# Tuning an antibody Fv against peptidyl-tRNA hydrolase

The target, peptidyl-tRNA hydrolase: MKQAIVARADLGMGRGKLAAQVAHASLSAYEDTDSQTRKRWKGEGQKKVVLKANGESELFQLADKAERAGIPHAIIRDAGHTQLDPGTVTALAVGPADDESVDRVTGDLSLY

The starting Fv: VH: QITLKESGPTLVKPTQTLTLTCTVSGFSLTRVNVHWIRQPPGKALEWLGVIEKDGDKGYNAAFMSRLTITKDNSKNQVVLTMNNMDPVDTATYYCARSTDWLLAAGYWGQGTLVTVSS VL: DIQMTQSPSSLSASVGDRVTITCKASQDVARFLAWYQQKPGKAPKLLIYDSKYRRTGVPDRFSGSGYGTDFTFTISSLQPEDIATYFCQQANEYPWTFGQGTKLEIK

Structure prediction before any mutation:
């Protein structure tokens, strides 16, 4: 099992901001996951991969794809307390789910 | 296939209680928010309320005193109860869903016309 | 509650025309504005969300723009199947509120 976290490379987030957004996305998608899948993913070591996207439109397209496939997912929107406009999408987490299911959504994306 | 479908009576007498059931398929009610929205004939859509994925509720203040929304996650059902119906409540009633990322009603039931008359 | 004022209330246009509909919110709704199409006897269909993003499967001729209080919906080249009522909706806060709609007809 794994979770893929897709972060906006085009926003130029500093390392700390990026790390925080990845963490928010991972937690939120985990909260979207059934208890049995949560236990299995935790028991296997909570495998995560961080991938990059170059636009907000790409994150919305991946979220729609995950939704139609029934895969846990969560989008992180910035609250507007930074340089970003309120509601700016910064990250998407897909999974935890089996590797093939996650790859069907994010398999074309590069590692961050 | 993501679907929502409203069911319940199509004719209600004034003062009676309306109960409508939204039956969903292709997703879990624990992952989405479900809204009740109505449209009086020839008029704008009116938002009635929402039951959120975690069970929290929000009601339109104009209807709050006579409106209850409940759900049963295991039965894939969301239930609207509206007391003290009046002829002005004649409308097509829809259930619709939103998510935390798609902040709009992305999927709608086909709607059910409820007529309130003697 | 946030009031949504839509203009015009109706319009008639020819196939191939550019059609523009506006929506004004009584309070700042940031980017949280959606556009729907509704054909007679049918449920609304979501076309545009977050002011400017087309829903998957929505043709490129449909577009949206705006931020805050002033929003615009455009059909770049009207087609016969676009006969419908179009309306905006703010999703910034509950209650969700809708514009009164624009009835679009073909000349």
């Amino acid at each position: 099992m794994k979770q893929a976290i897709v972060a906006r490379a085009d926003l130029g987030m500093g390392r700390g901001k990026l790390a925080a957004q990845v963490a928010h996305a991972s937690l939120s998608a985990y909260e979207d996951t059934d208890s049995q899948t949560r236990k299995r993913w935790k028991g296997e070591g909570q495998k995560k991969v961080v991938l990059k996207a170059n636009g907000e439109s790409e994150l919305f397209q991946l979220a729609d794809k995950a939704e139609r496939a029934g895969i846990p997912h969560a989008i992180i929107r910035d609250a507007g307390h930074t340089q970003l406009d309120p509601g700016t999408v910064t990250a998407l987490a897909v999974g935890p789910a089996d590797d093939e299911s996650v790859d069907r959504v994010t398999g074309d994306l590069s590692l961050y | 296939q993501i679907t929502l479908k409203e069911s319940g009576p199509t004719l209600v007498k004034p003062t009676q209680t309306l109960t409508l059931t939204c039956t969903v398929s292709g997703f879990s009610l624990t992952r989405v928010n479900v809204h009740w929205i109505r449209q009086p004939p020839g008029k704008a859509l009116e938002w009635l309320g929402v039951i959120e994925k975690d069970g929290d509720k929000g009601y339109n203040a104009a209807f709050m005193s006579r409106l209850t929304i409940t759900k049963d996650n295991s039965k894939n059902q969301v239930v609207l109860t509206m007391n003290n119906m009046d002829p002005v409540d004649t409308a097509t009633y829809y259930c619709a869903r939103s998510t935390d990322w798609l902040l709009a009603a992305g999927y709608w039931g086909q709607g059910t016309l409820v007529t309130v008359s003697s | 509650d946030i009031q949504m004022t839509q203009s015009p209330s109706s319009l008639s246009a020819s196939v191939g025309d550019r059609v523009t509909i506006t929506c004004k919110a009584s309070q700042d709704v940031a980017r949280f504005l959606a556009w729907y199409q509704q054909k007679p006897g049918k449920a609304p269909k979501l076309l545009i969300y977050d002011s400017k993003y087309r829903r998957t499967g929505v043709p490129d001729r449909f577009s949206g723009s705006g931020y805050g209080t002033d929003f615009t919906f455009t059909i770049s080249s009207l087609q016969p199947e676009d006969i419908a009522t179009y309306f905006c909706q703010q999703a910034n806060e509950y209650p969700w509120t809708f514009g009164q709609g624009t009835k679009l007809e073909i000349k």

The site combines target helices bearing D32, E56, F60, D64 and E67, a strand from H73 to R77, and a loop around G87. Antibody residues are marked HC (heavy chain) or LC (light chain), and unmarked residues belong to the target. Numbering is sequential along each chain.

None of these antibodies has been made or assayed, so all structures and outcomes are computed. Each design is compared with the parent sequence, the best one so far.

## The helical face and its neighboring strand

The first design combines HC W101N and LC T56N. HC W101 lies against F60, A63, D64, E67 and I75 and hydrogen-bonds to E67, H73 and R77, while LC T56 hydrogen-bonds to D64. The pair is predicted to be severely damaging, and no reliable binding mode emerges. Asparagine probably cannot cover the surface that tryptophan does, although the replacements are not tested separately.

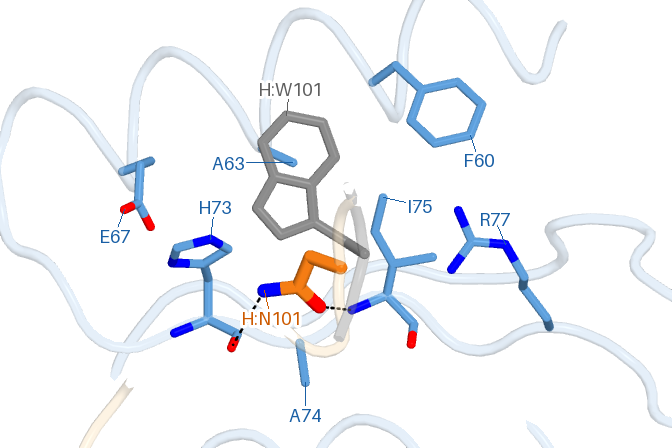
HC W101N near F60, E67 and I75, with the old side chain gray, the new one orange and target residues blue. Throughout, dashed lines are the polar contacts of just the one model drawn; some don't hold up in repeat predictions, and the text doesn't count them.

HC N33D and HC D100N alter a residue with no lasting target contact and one that grazes R77, respectively. This design is computed to be favorable and becomes the parent sequence. HC N100 rests on A74 and hydrogen-bonds to the I75 backbone, LC F32 gains contact with R77, and HC D33 remains unengaged. An amide may suit this strand because, unlike a carboxylate, it can donate hydrogen bonds.

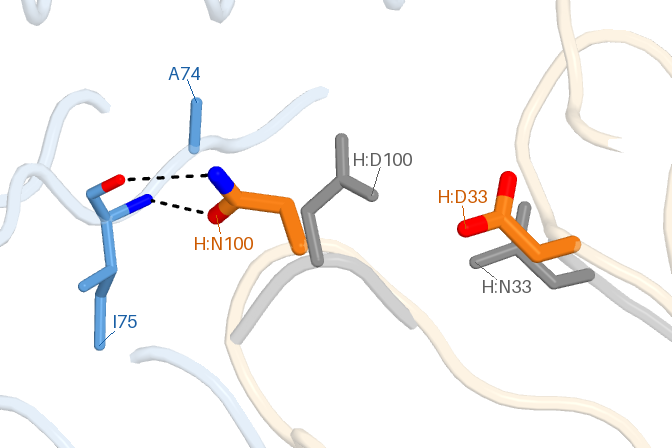
HC D100N and HC N33D, shown with A74 and I75.

## Charged residues around the site

LC R31E comes with LC T56V. The arginine forms a salt bridge with E56, contacts G87 and lies near R77, while the threonine bonds to D64. The result is far inferior by the score. LC E31 makes no stable contact, and although LC V56 meets D64 and R68, the antibody shifts and HC W101 loses its bond to E67. Repulsion between the new glutamate and E56 is a plausible contributor.

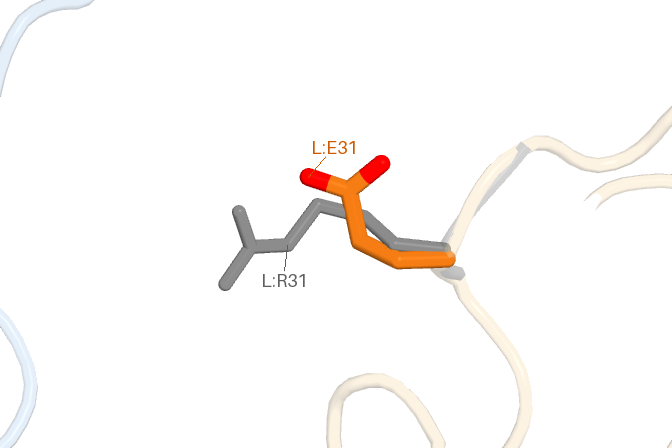
LC R31E, with the earlier binder superimposed on the new pose.

In the design pairing HC R31T with HC T99S, the outgoing arginine has a salt bridge to D32 and a hydrogen bond to the I71 backbone, and the outgoing threonine only brushes E67. These replacements are predicted to be beneficial, and both are kept. HC T31 still lies against D32, and HC S99 stays marginal. HC K53 now supplies the salt bridge to D32, while HC I2 and HC Y107 engage E67. The smaller side chains may let these neighbors approach.

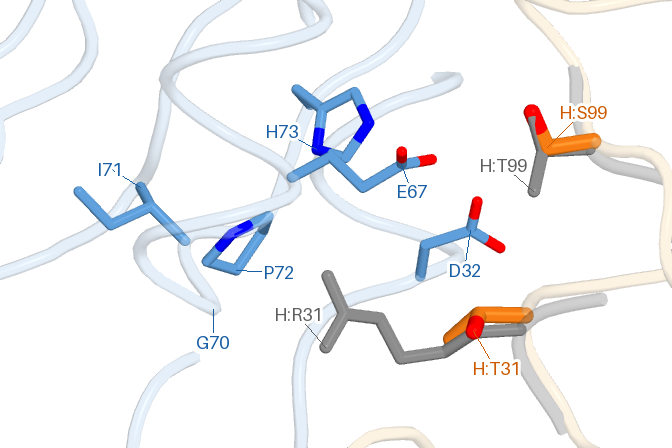
HC R31T and HC T99S, with D32, E67 and G70 through H73.

HC S99R and LC T56H replace the serine skimming E67 and the threonine bonded to D64. The prediction is strongly deleterious. HC R99 forms salt bridges with D32 and E67, and LC H56 leans on R68, but the D64 bond disappears, as do the contact of HC N100 with A74 and the bond from HC W101 to E67. New charge pairs apparently do not repay that disruption.

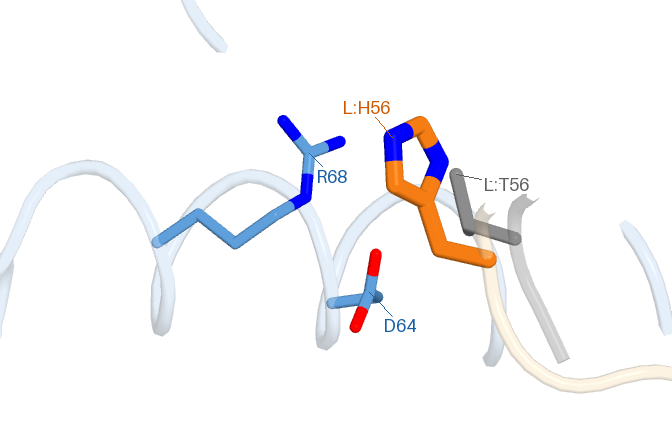
LC T56H beside D64 and R68.

## Around R77 and F60

HC L103P changes a leucine resting on R77, and the accompanying LC R54L changes a residue with no persistent target contact. Together they are predicted to be neutral, so the parent sequence stays. Proline only grazes R77, LC L54 remains unengaged, and contacts from LC F32 to G87 and LC Y67 to D85 lapse. These contacts seem to contribute little.

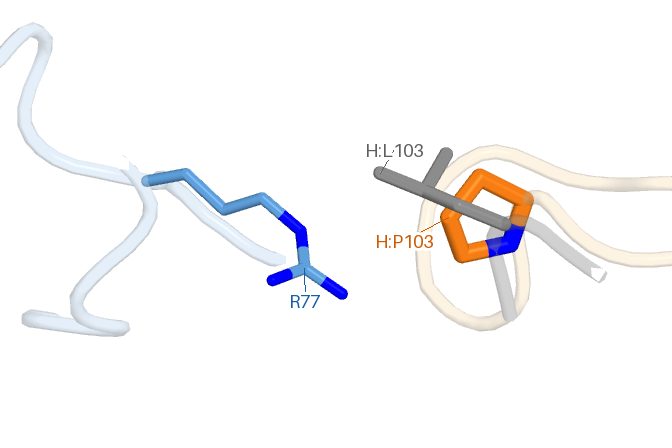
HC L103P next to R77.

LC F32N and LC Y49F alter aromatic residues lying against G87 and F60, respectively. The design is computed to be unfavorable. LC N32 has no lasting contact, whereas LC F49 still meets F60. The cost could come from losing the ring at LC 32, the hydroxyl at LC 49, or both.

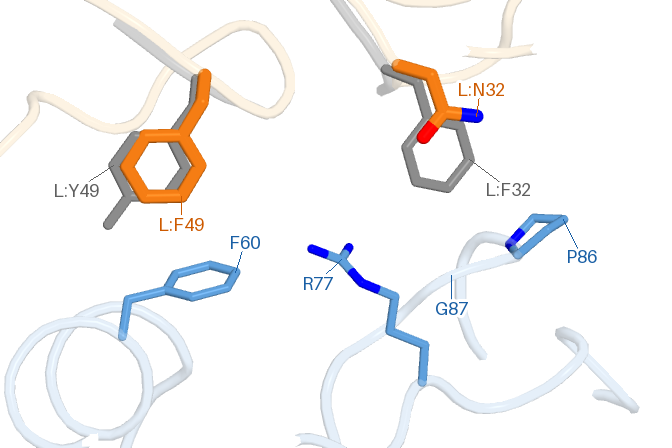
LC F32N and LC Y49F, with F60, R77, P86 and G87.

## Contacts with the acidic residues and the strand

HC T31K and LC T56N exchange the threonines that contact D32 and D64. This combination is inferior by the score. Each new side chain scarcely reaches its aspartate, and HC K53 loses its salt bridge to D32. Fit seems to matter more here than adding a positive charge near an acid.

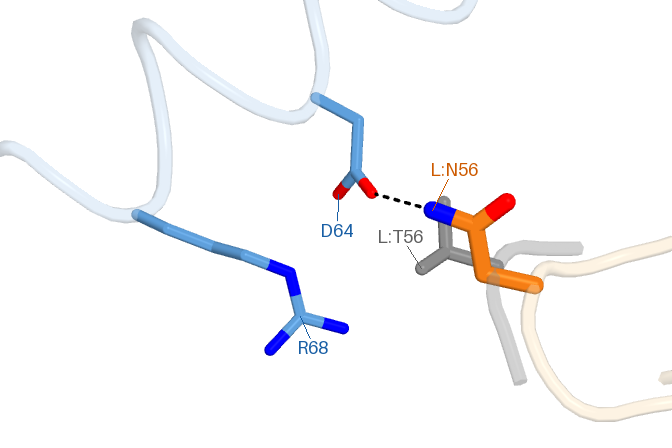
LC T56N, shown with D64 and R68.

With HC T31S and HC N100S, serines replace the threonine on D32 and the asparagine on A74 and I75. The change is predicted to be deleterious. Both serines make only glancing contacts, and the bond to the I75 backbone is gone. They are probably too small to hold the same interactions.

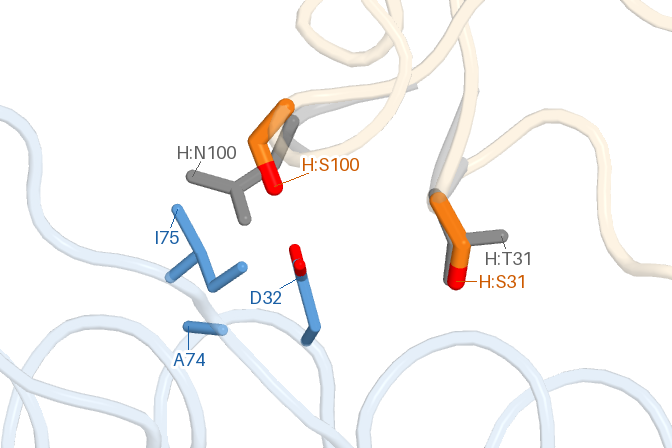
HC N100S and HC T31S, with D32, A74 and I75.

HC Y107F removes a hydroxyl from a residue hydrogen-bonded to E67, while LC Y49R replaces a ring resting on F60. The pair is computed to be highly unfavorable. HC F107 still touches E67, and LC R49 keeps F60 and adds a salt bridge to D64. However, HC N100 loses its hold on A74 and I75, and HC W101 comes off D64, suggesting that the heavy-chain CDR3 loop is unsettled.

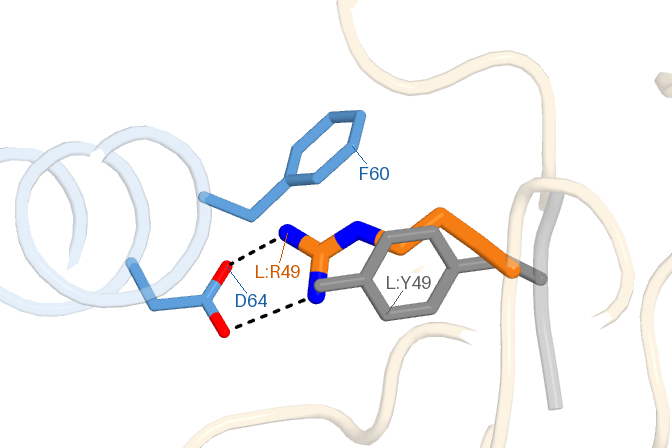
LC Y49R beside F60 and D64.

## The light chain facing E56, R77 and G87

HC L103Q and LC D50R change two partners of R77: the leucine against it and the aspartate in a salt bridge with it. The design is predicted to be severely damaging, and the complex cannot be placed reliably. Since proline at HC 103 appears tolerated, the likelier cause is LC R50 bringing a like charge toward R77.

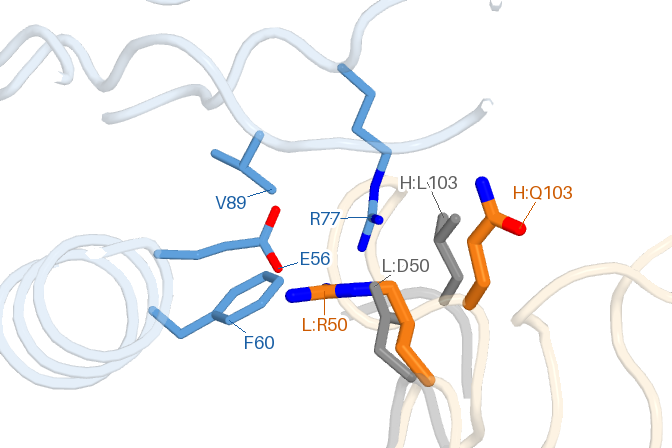
LC D50R and HC L103Q overlaid on the parent pose, with E56, F60, R77 and V89.

LC F32M and LC D50F put hydrophobic side chains in place of the ring on G87 and the acid paired with R77. By the score, this is far inferior. No dependable pose is available to inspect, but phenylalanine cannot form the salt bridge, which may account for much of the loss.

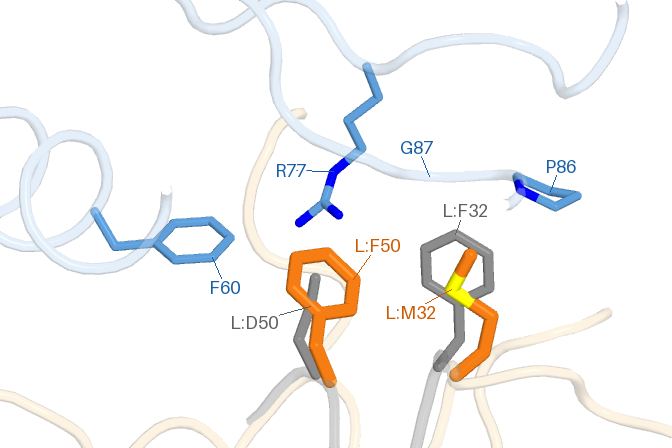
LC F32M and LC D50F overlaid on the parent pose, with F60, R77, P86 and G87.

LC F32Y adds a hydroxyl to the ring on G87, and LC A91I enlarges a residue with no stable target contact. The pair is predicted to be advantageous and enters the parent sequence. LC Y32 only brushes R77 and G87, LC I91 remains unengaged, and LC Y67 loses contact with D85. The contacts do not explain the gain.

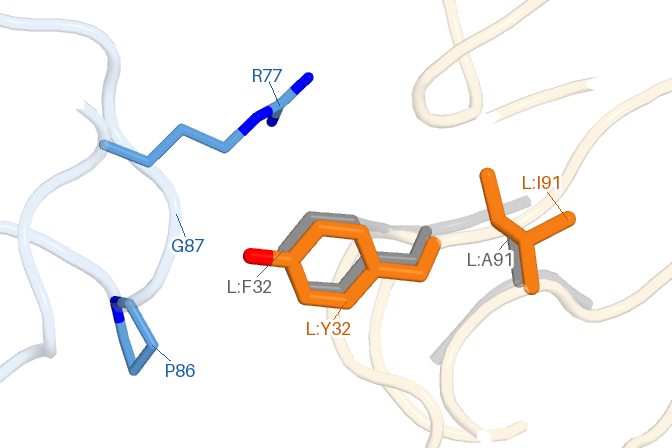
LC F32Y and LC A91I, with R77, P86 and G87.

LC R31L and LC Y49L replace the arginine that engages E56 and G87 and the tyrosine on F60. This design is computed to be strongly unfavorable. Both leucines make only faint contacts, and LC D50 now sits near the like-charged E56. Removing the arginine may leave those acids uncompensated, while leucine seems a poor substitute for a ring against F60.

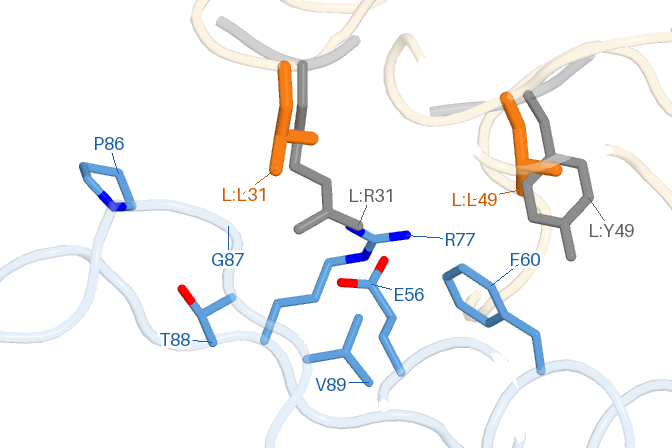
LC R31L and LC Y49L, with E56, F60, R77 and P86 through V89.

HC S99L enlarges the serine that grazes E67, and LC D50G removes the side chain paired with R77. The predicted effect is highly deleterious, with no trustworthy pose. Loss of the salt bridge is again a likely cause, though crowding at HC 99 may contribute.

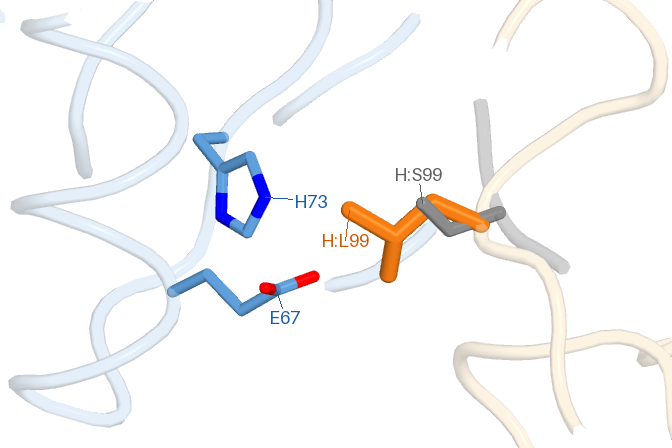
HC S99L overlaid on the parent pose, near E67 and H73.

## The whole interface

The best design carries HC R31T, HC N33D, HC T99S, HC D100N, LC F32Y and LC A91I. It is far superior to the start by the score, and its interface is modelled with confidence.

Its sequence: VH: QITLKESGPTLVKPTQTLTLTCTVSGFSLTTVDVHWIRQPPGKALEWLGVIEKDGDKGYNAAFMSRLTITKDNSKNQVVLTMNNMDPVDTATYYCARSSNWLLAAGYWGQGTLVTVSS VL: DIQMTQSPSSLSASVGDRVTITCKASQDVARYLAWYQQKPGKAPKLLIYDSKYRRTGVPDRFSGSGYGTDFTFTISSLQPEDIATYFCQQINEYPWTFGQGTKLEIK

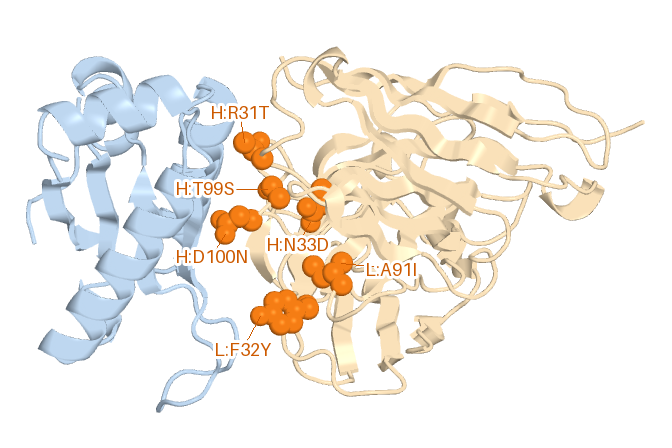
The final complex, with the target pale blue, the binder pale orange and side chains that differ from the start as orange spheres.

The predictions favor a large aromatic at HC 101 spanning the helix and strand, with an amide at HC 100 to bond to the I75 backbone. Around this center they favor complementary charges: LC D50 with R77, LC R31 with E56, HC R97 with E67 and HC K53 with D32. Tyrosines at LC 49 and LC 53 cover F60, while HC Y107 and LC T56 hydrogen-bond to E67 and D64. Threonine suits HC 31, a small residue suits HC 99, and tyrosine at LC 32 is favored together with isoleucine at LC 91.

Because the replacements come in pairs, these preferences are inferences. The predictions argue most consistently against removing the charge at LC 50 or LC 31, replacing LC Y49 or LC T56, and adding bulk at HC 99. They also disfavor new salt bridges that come at the expense of the contacts made by HC N100 and HC W101.